The binder, an antibody Fv, covered a stretch of helix, neighbouring loops and part of a strand on a plasmid stabilization protein from Pseudomonadota. All structures and outcomes here came from computation, so effects on binding are presumably reasonable guesses, not measurements.

Target, possibly a single domain: MKLSYEFNPIAEIELEQAVEYYESLLPGKGQELLDVAEEAIDFICTHPEASECRRGNIRSKVLLPAHRWHYTIHYRIKGEMILILAFAHQKQQPYYWLSRQ

Starting heavy and light chains: VH: DVQLQESGPSLVKPSQTLSLTCSVTGDSIAFDSWSWIRKFPGNRLEYMGYVSFDEVIFYNPSLKSRISITRDTSKNQYYLDLNSVTTEDTATYYCANDDGEYWGQGTLVTVSA VL: DIVLTQSPATLSVTPGNSVSLSCRASQSVEEYLHWYQQKSHESPRLLIKYASERASGIPSRFRGRGRGTRFRLSINSVETEDFGMYFCQQVYDDNLTFGGGTKLEIK

Structure prediction before any mutation:
């Protein structure tokens, strides 16, 4: 069974900005990041409890392969839906997204 | 054609810092991630670390206190510094890109008094 | 650390025969495993990426398979230029560890 998902508006902007950044570095690189992010979201929606809770009811999924992509998707399970709270670069301040709903 | 070439000393004394340069031609280093790997006598390969195009750095935990990897996109070069070397650091050192498609020729560095 | 164990350590083969080399990971690396060939006094040469995808310019006699913890590299009809060292490398996490290698030598 596969859950639906929604992005927090700020998380959606984070993904869009990351894609635009990588595309500006090399044509096609942003699309590659988007493909990897969509695979991670698909995994989250299919296996919502496979990732560990790090803080409260918030779970984190690292993009794979980890040496290539340095982003983590932070999400919460809200009923039968996934709420994506952040698309966070590993160099960002930890838990900067914690207040998002 | 992407080409990588290591340069630096072939002989380093114990306790000194080993410093190597990888010069890249045929593409910009800003668009890939770049690794250092070494091969010990006896054909054992050790991954040392990388610097990514999005400026994330990883060091092998066995080397973490001694290793530094940096880059200079204006010179299209990236660098390895290994501090406090011992004879156990004698190896052939390679630079390579992220996917392992491009490797330098390798440079033998001997650590000897 | 993800440990890769390659077997056998040495494989003796007559040219024209086929061989299969093993790489076992201490934990699942999914398909994130590469294979390299290294001949004496040469740099490693990428053969197979992501367990099964041949790198550019690699002859079809080289085939990779596997996922998770068990991987194999097959070489059909070994040629004299194929002798040398073969390494697997996991590219699943940040520490891109190598296996100990298999030496392919003439029988």
């Amino acid at each position: 069974m596969k859950l639906s998902y929604e992005f927090n508006p700020i998380a959606e902007i984070e993904l869009e900005q990351a894609v635009e950044y990588y595309e500006s570095l090399l044509p096609g690189k942003g699309q590659e990041l988007l493909d990897v992010a969509e695979e991670a979201i698909d995994f989250i929606c299919t296996h919502p409890e496979a990732s560990e809770c790090r803080r409260g009811n918030i779970r984190s999924k690292v993009l794979l392969p980890a040496h290539r992509w340095h982003y983590t998707i932070h999400y919460r399970i809200k009923g039968e839906m996934i709420l994506i709270l952040a698309f966070a670069h590993q160099k960002q301040q930890p838990y900067y997204w914690l207040s998002r709903q | 054609d992407v080409q990588l070439q290591e340069s630096g000393p072939s002989l380093v004394k114990p306790s000194q810092t080993l410093s190597l340069t990888c010069s890249v031609t045929g593409d910009s280093i800003a668009f890939d991630s770049w690794s250092w790997i070494r091969k010990f006598p006896g054909n054992r390969l050790e991954y040392m670390g990388y610097v990514s195009f999005d400026e994330v750095i990883f060091y092998n935990p066995s080397l973490k206190s001694r290793i530094s990897i940096t880059r200079d996109t204006s010179k299209n070069q990236y660098y390895l510094d290994l501090n406090s070397v011992t004879t156990e650091d004698t190896a052939t050192y390679y630079c390579a890109n992220d996917d392992g498609e491009y490797w330098g020729q390798g440079t033998l560095v001997t650590v000897s008094a | 650390d993800i440990v890769l164990t390659q077997s056998p350590a040495t494989l003796s083969v007559t040219p024209g025969n086929s061989v299969s080399l093993s790489c076992r990971a201490s934990q699942s690396v999914e398909e994130y495993l590469h294979w390299y060939q290294q001949k004496s006094h040469e740099s490693p040469r990428l053969l197979i990426k992501y367990a099964s995808e041949r790198a550019s310019g690699i002859p079809s006699r080289f085939r990779g398979r596997g996922r998770g913890t068990r991987f194999r590299l097959s070489i059909n009809s070994v040629e004299t230029e194929d002798f040398g060292m073969y390494f697997c490398q996991q590219v699943y996490d940040d520490n891109l560890t190598f296996g100990g290698g298999t030496k392919l030598e003439i029988k």

Numbering runs sequentially along each chain, and antibody residues are labelled heavy or light. At the start, heavy CDR-H1 and CDR-H2 met the target's helix at Tyr22 and Leu25, with CDR-H2 also reaching His70, His89 and Lys91. CDR-H3 and the light chain gathered around the target loop from Leu64 to Arg68.

With isoleucine in place of heavy Phe53, in CDR-H2, the first design ranked better than the start. The ring had rested on the target's Tyr22, Lys29 and Trp69, whereas isoleucine lay against Leu25. Heavy Asp54 also gained contact with target Tyr21, so the smaller side chain may have let the loop settle against the helix. This became the running best.

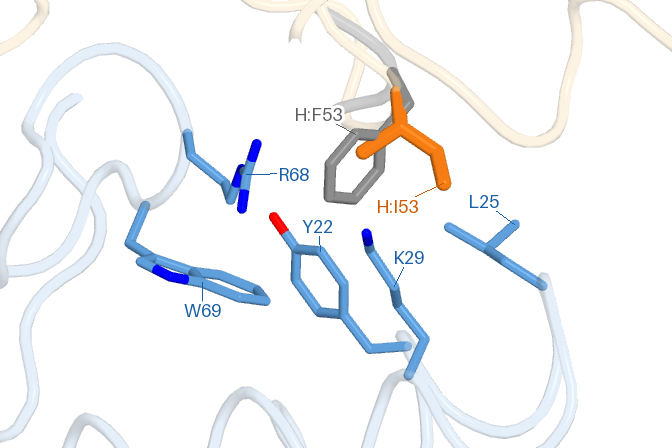
Isoleucine (new, orange) in place of heavy Phe53 (old, gray), with target Tyr22, Leu25, Lys29 and Trp69 (blue). In every panel, a dashed line is a polar contact in that particular model; the discussion ignores those that don't recur across predictions.

Glutamate in place of heavy Asp54 weakened predicted binding and was dropped. Aspartate had hydrogen-bonded to the target's Tyr22, His70 and His89, while the edited antibody could not be placed reliably. The charge was unchanged, suggesting that this polar cluster needs the shorter reach.

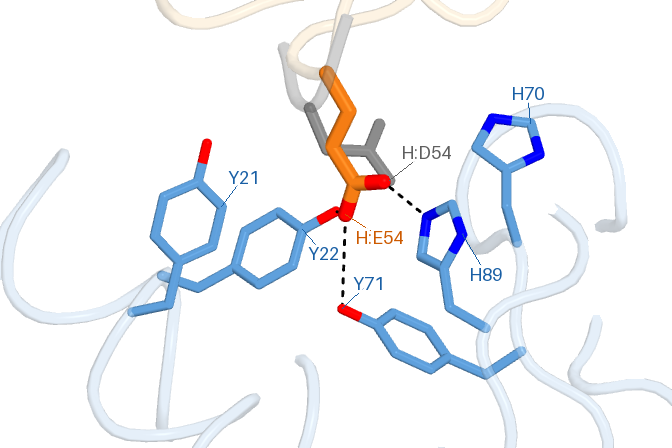
Glutamate in place of heavy Asp54, with target Tyr21, Tyr22, His70 and His89.

Threonine in place of both heavy Asp98 (CDR-H3) and light Asp93 (CDR-L3) improved the modelled interface. Heavy Thr98 simply leaned on target His67, giving up a hydrogen bond to it and a salt bridge to Arg68. Light position 93 only grazed target Ala66 and His67, before and after. Shedding negative charge may have helped, but neither edit could be credited alone. Both were carried forward.

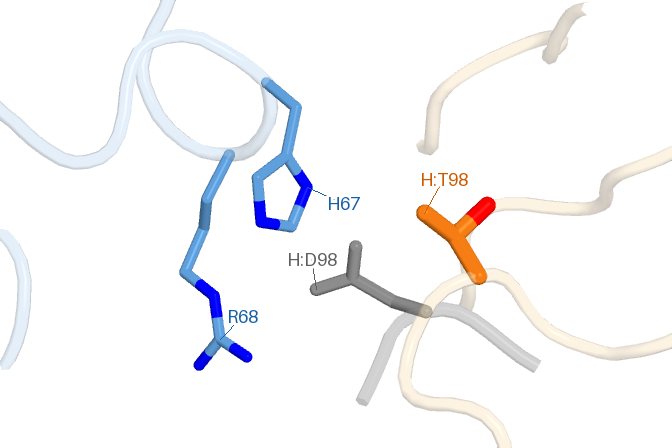
Threonine in place of heavy Asp98, with target His67 and Arg68.

A design with serine in place of both heavy Tyr50 and light Leu96 ranked far worse than the running best. Both original side chains had pressed on target His67, and the tyrosine had hydrogen-bonded to His70. The serines, probably too small to enclose His67, left the model without a dependable binding position.

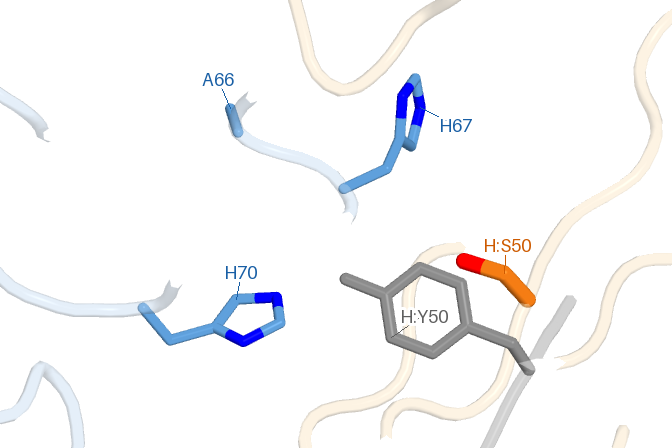
Serine in place of heavy Tyr50, with target Ala66, His67 and His70.

Phenylalanine in place of light Tyr32 (CDR-L1), with histidine in place of light Tyr92 (CDR-L3), made binding less likely by the model. Phenylalanine kept contact with target Pro65 and added Leu64, which histidine also still touched. However, light Tyr50 lost a hydrogen bond to target Arg68. That loss, or a more polar ring beside Leu64, may explain the result.

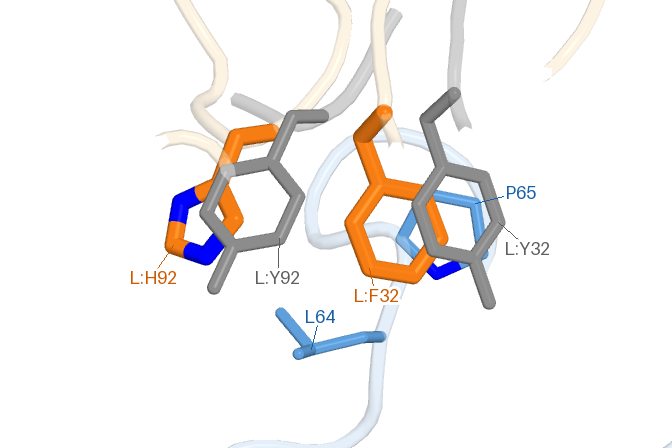
Phenylalanine and histidine in place of light Tyr32 and Tyr92, with target Leu64 and Pro65.

Aspartate in place of heavy Ser52, in CDR-H2, was predicted to be severely damaging. Serine had only brushed target His70, and aspartate hydrogen-bonded to it. Despite some new packing nearby, heavy Tyr50 lost its bond to His70, and heavy Asp54 lost those to His70 and His89. The new carboxylate apparently disrupted a better network.

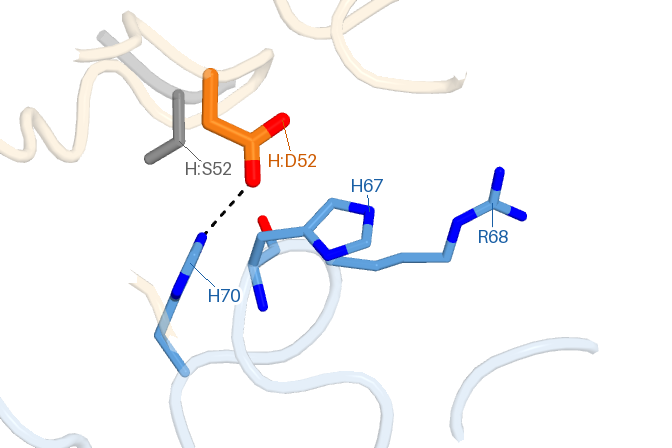
Aspartate in place of heavy Ser52, with target His67, Arg68 and His70.

The design with glycine in place of light Thr93 ranked worse. Both residues made only glancing contact with target Ala66 and His67, so the contacts offered no explanation. Glycine may have loosened CDR-L3.

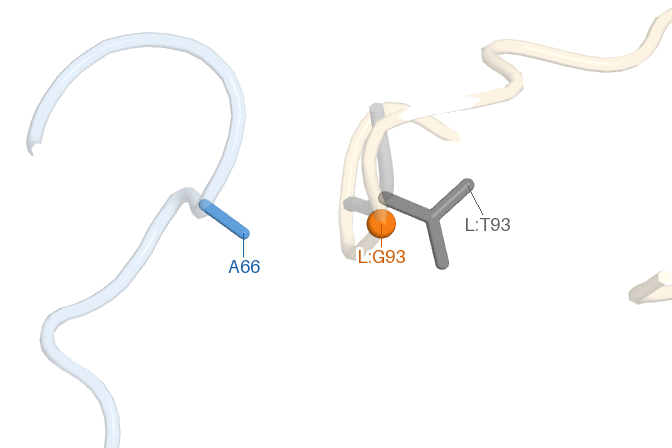
Glycine in place of light Thr93, with target Ala66.

Predicted binding was much weaker with methionine in place of heavy Asp54 and isoleucine in place of heavy Val56. Valine had sat against target His70, and the edited complex had no reliable arrangement. Methionine cannot reproduce the aspartate's hydrogen bonds, a plausible cause, although the bulkier isoleucine may have contributed.

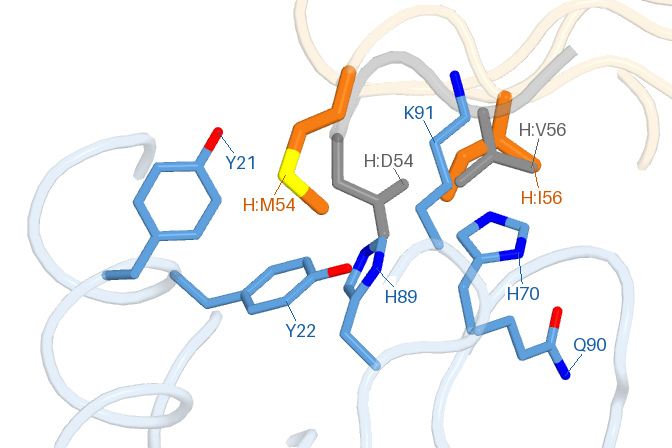
Methionine and isoleucine in place of heavy Asp54 and Val56, with target Tyr22, His70, His89 and Lys91.

Glutamine in place of light Asp94, in CDR-L3, strengthened predicted binding. Aspartate had hydrogen-bonded to the backbone of target His67. The longer, neutral amide instead lay along Ala66 and bonded to Gln90, perhaps helping by linking separate parts of the site. The edit joined the running best.

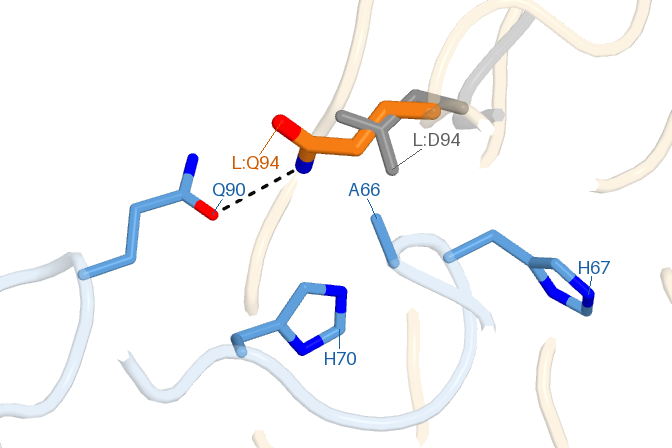
Glutamine in place of light Asp94, with target Ala66, His67 and Gln90.

With asparagine in place of heavy Phe31 (CDR-H1) and tryptophan in place of light Tyr92, the modelled interface deteriorated. Phenylalanine had by then only skimmed target Leu25, and asparagine skimmed Leu25 and Leu26. Tryptophan stayed on target Leu64, while heavy Ile53 gained contact with Tyr22. The contacts showed no clear loss, though a polar amide is a poor match for leucines.

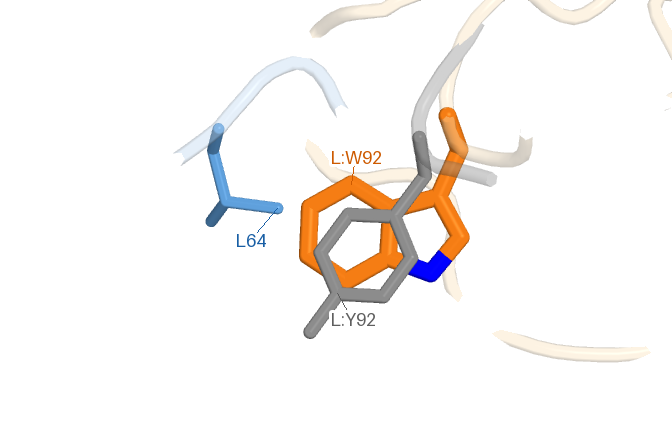
Tryptophan in place of light Tyr92, with target Leu64.

Histidine in place of light Tyr32, together with isoleucine in place of light Val91, ranked worse. Tyrosine had by now covered target Leu64 and Pro65, but histidine reached only Leu64. Isoleucine pressed on target His67, which valine had been touching only lightly. Uncovering the proline may have outweighed that gain.

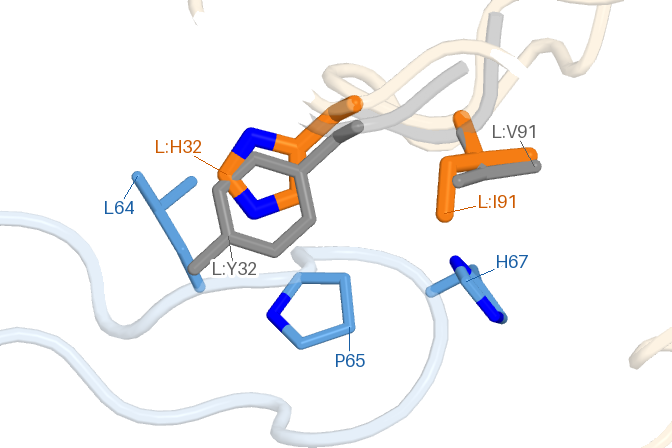
Histidine and isoleucine in place of light Tyr32 and Val91, with target Leu64, Pro65 and His67.

Serine in place of light Gln94 and tyrosine in place of light Leu96 left the design far less likely to bind, by the model. Serine lost the bond to target Gln90 and scarcely reached Ala66. Tyrosine kept leucine's contact with target His67 and added hydrogen bonds to it and the loop backbone, while CDR-H1 and CDR-H3 also gained contact with His67. Yet heavy Tyr50 lost its bond to target His70, heavy Asp54 its packing on Tyr22, and light Tyr32 its packing on Pro65. The large ring may have pushed the loop out of position.

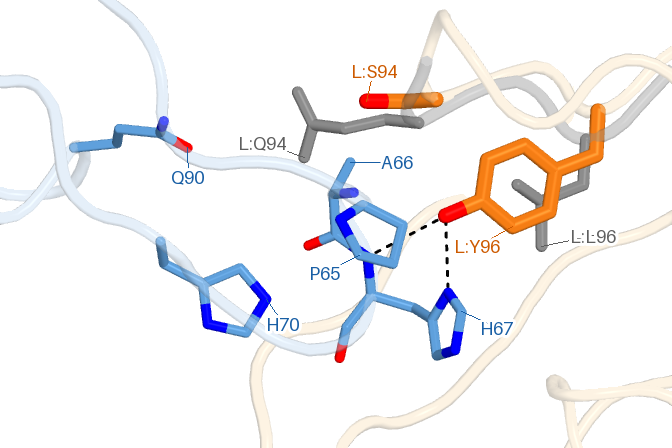
Serine and tyrosine in place of light Gln94 and Leu96, with target Ala66, His67, His70 and Gln90.

Proline in place of heavy Thr98, paired with threonine in place of heavy Asp99, was predicted to be damaging. Proline largely withdrew from target His67, and Thr99 had no stable partner where aspartate had formed a salt bridge with Arg68. Either loss could have mattered.

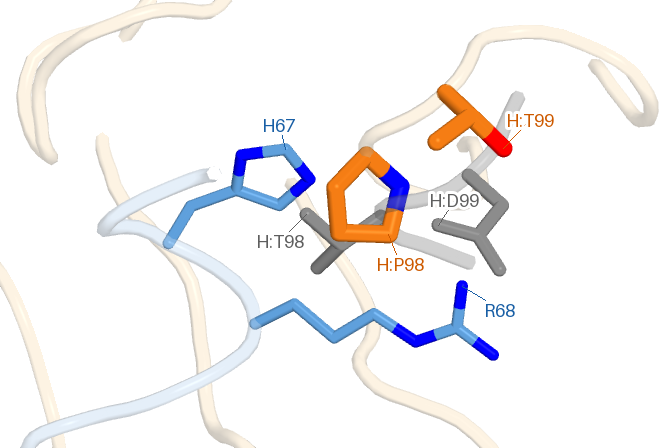
Proline and threonine in place of heavy Thr98 and Asp99, with target His67 and Arg68.

Leucine in place of heavy Asp99, on its own, also gave weaker predicted binding. The salt bridge to target Arg68 disappeared, and leucine found no lasting contact. As with threonine, the missing negative charge was the likely problem.

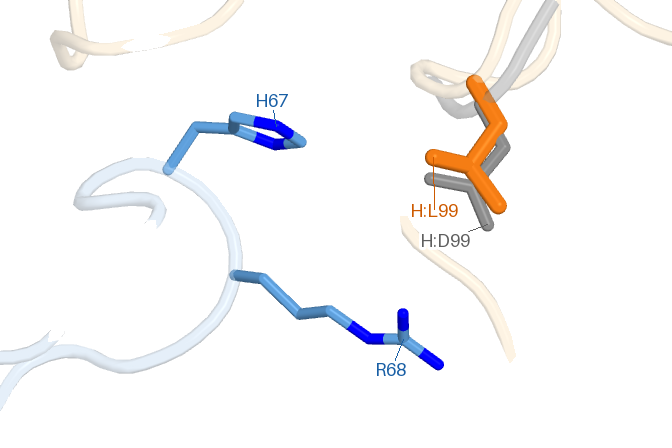
Leucine in place of heavy Asp99, with target His67 and Arg68.

Leucine in place of heavy Phe31, with isoleucine in place of light Tyr92, was predicted to be advantageous. Leucine settled against target Leu26, replacing a faint contact with Leu25. Isoleucine kept the contact with target Leu64 and added a main-chain hydrogen bond with Ala66, while light Val91 regained a backbone bond to His67. Compact aliphatic side chains may have allowed a closer fit, though their separate effects were unknown. Both edits were kept.

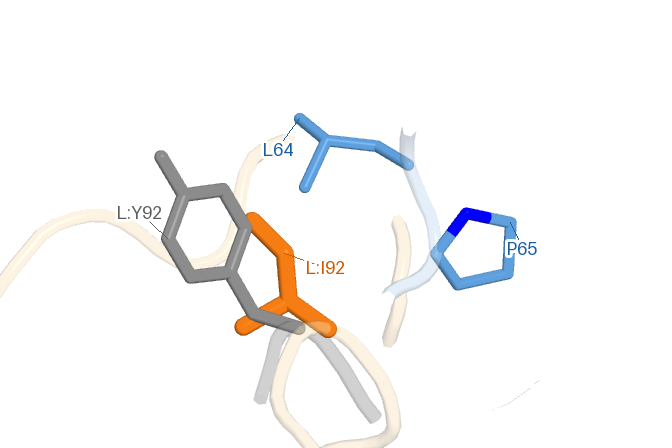
Isoleucine in place of light Tyr92, with target Leu64 and Pro65.

That design was the best overall and ranked far better than the start, with a confidently predicted interface. It carried heavy Leu31, Ile53 and Thr98, and light Ile92, Thr93 and Gln94.

Final chains: VH: DVQLQESGPSLVKPSQTLSLTCSVTGDSIALDSWSWIRKFPGNRLEYMGYVSIDEVIFYNPSLKSRISITRDTSKNQYYLDLNSVTTEDTATYYCANTDGEYWGQGTLVTVSA VL: DIVLTQSPATLSVTPGNSVSLSCRASQSVEEYLHWYQQKSHESPRLLIKYASERASGIPSRFRGRGRGTRFRLSINSVETEDFGMYFCQQVITQNLTFGGGTKLEIK

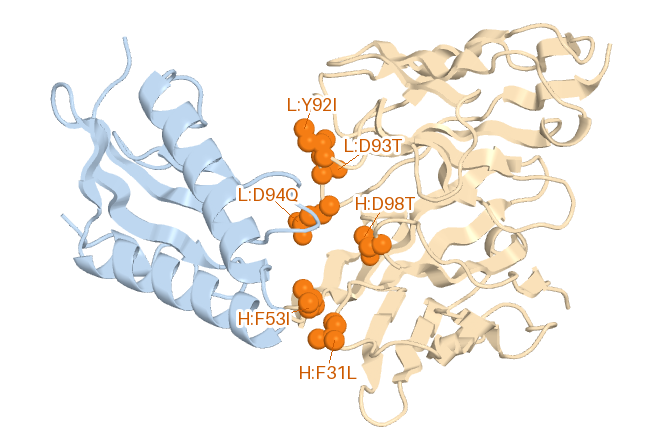
The final complex, with the target pale blue, the binder pale orange and side chains differing from the start as orange spheres.

Against this target, the predictions favored a short carboxylate at heavy 54 for Tyr22, His70 and His89, and an acid at heavy 99 for Arg68. They favored enclosing target His67 with heavy Tyr50, heavy Thr98 and light Leu96. Aliphatic side chains at heavy 31, heavy 53 and light 92 suited the target's Leu26, Leu25 and Leu64 respectively, while light Tyr32 covered Pro65 and light Gln94 reached Gln90. The model disfavored lengthening heavy 54, removing the charge at heavy 99, glycine at light 93, and serines in place of the large residues around His67. Above all, it disfavored new hydrogen bonds that came at the expense of the network around target His70.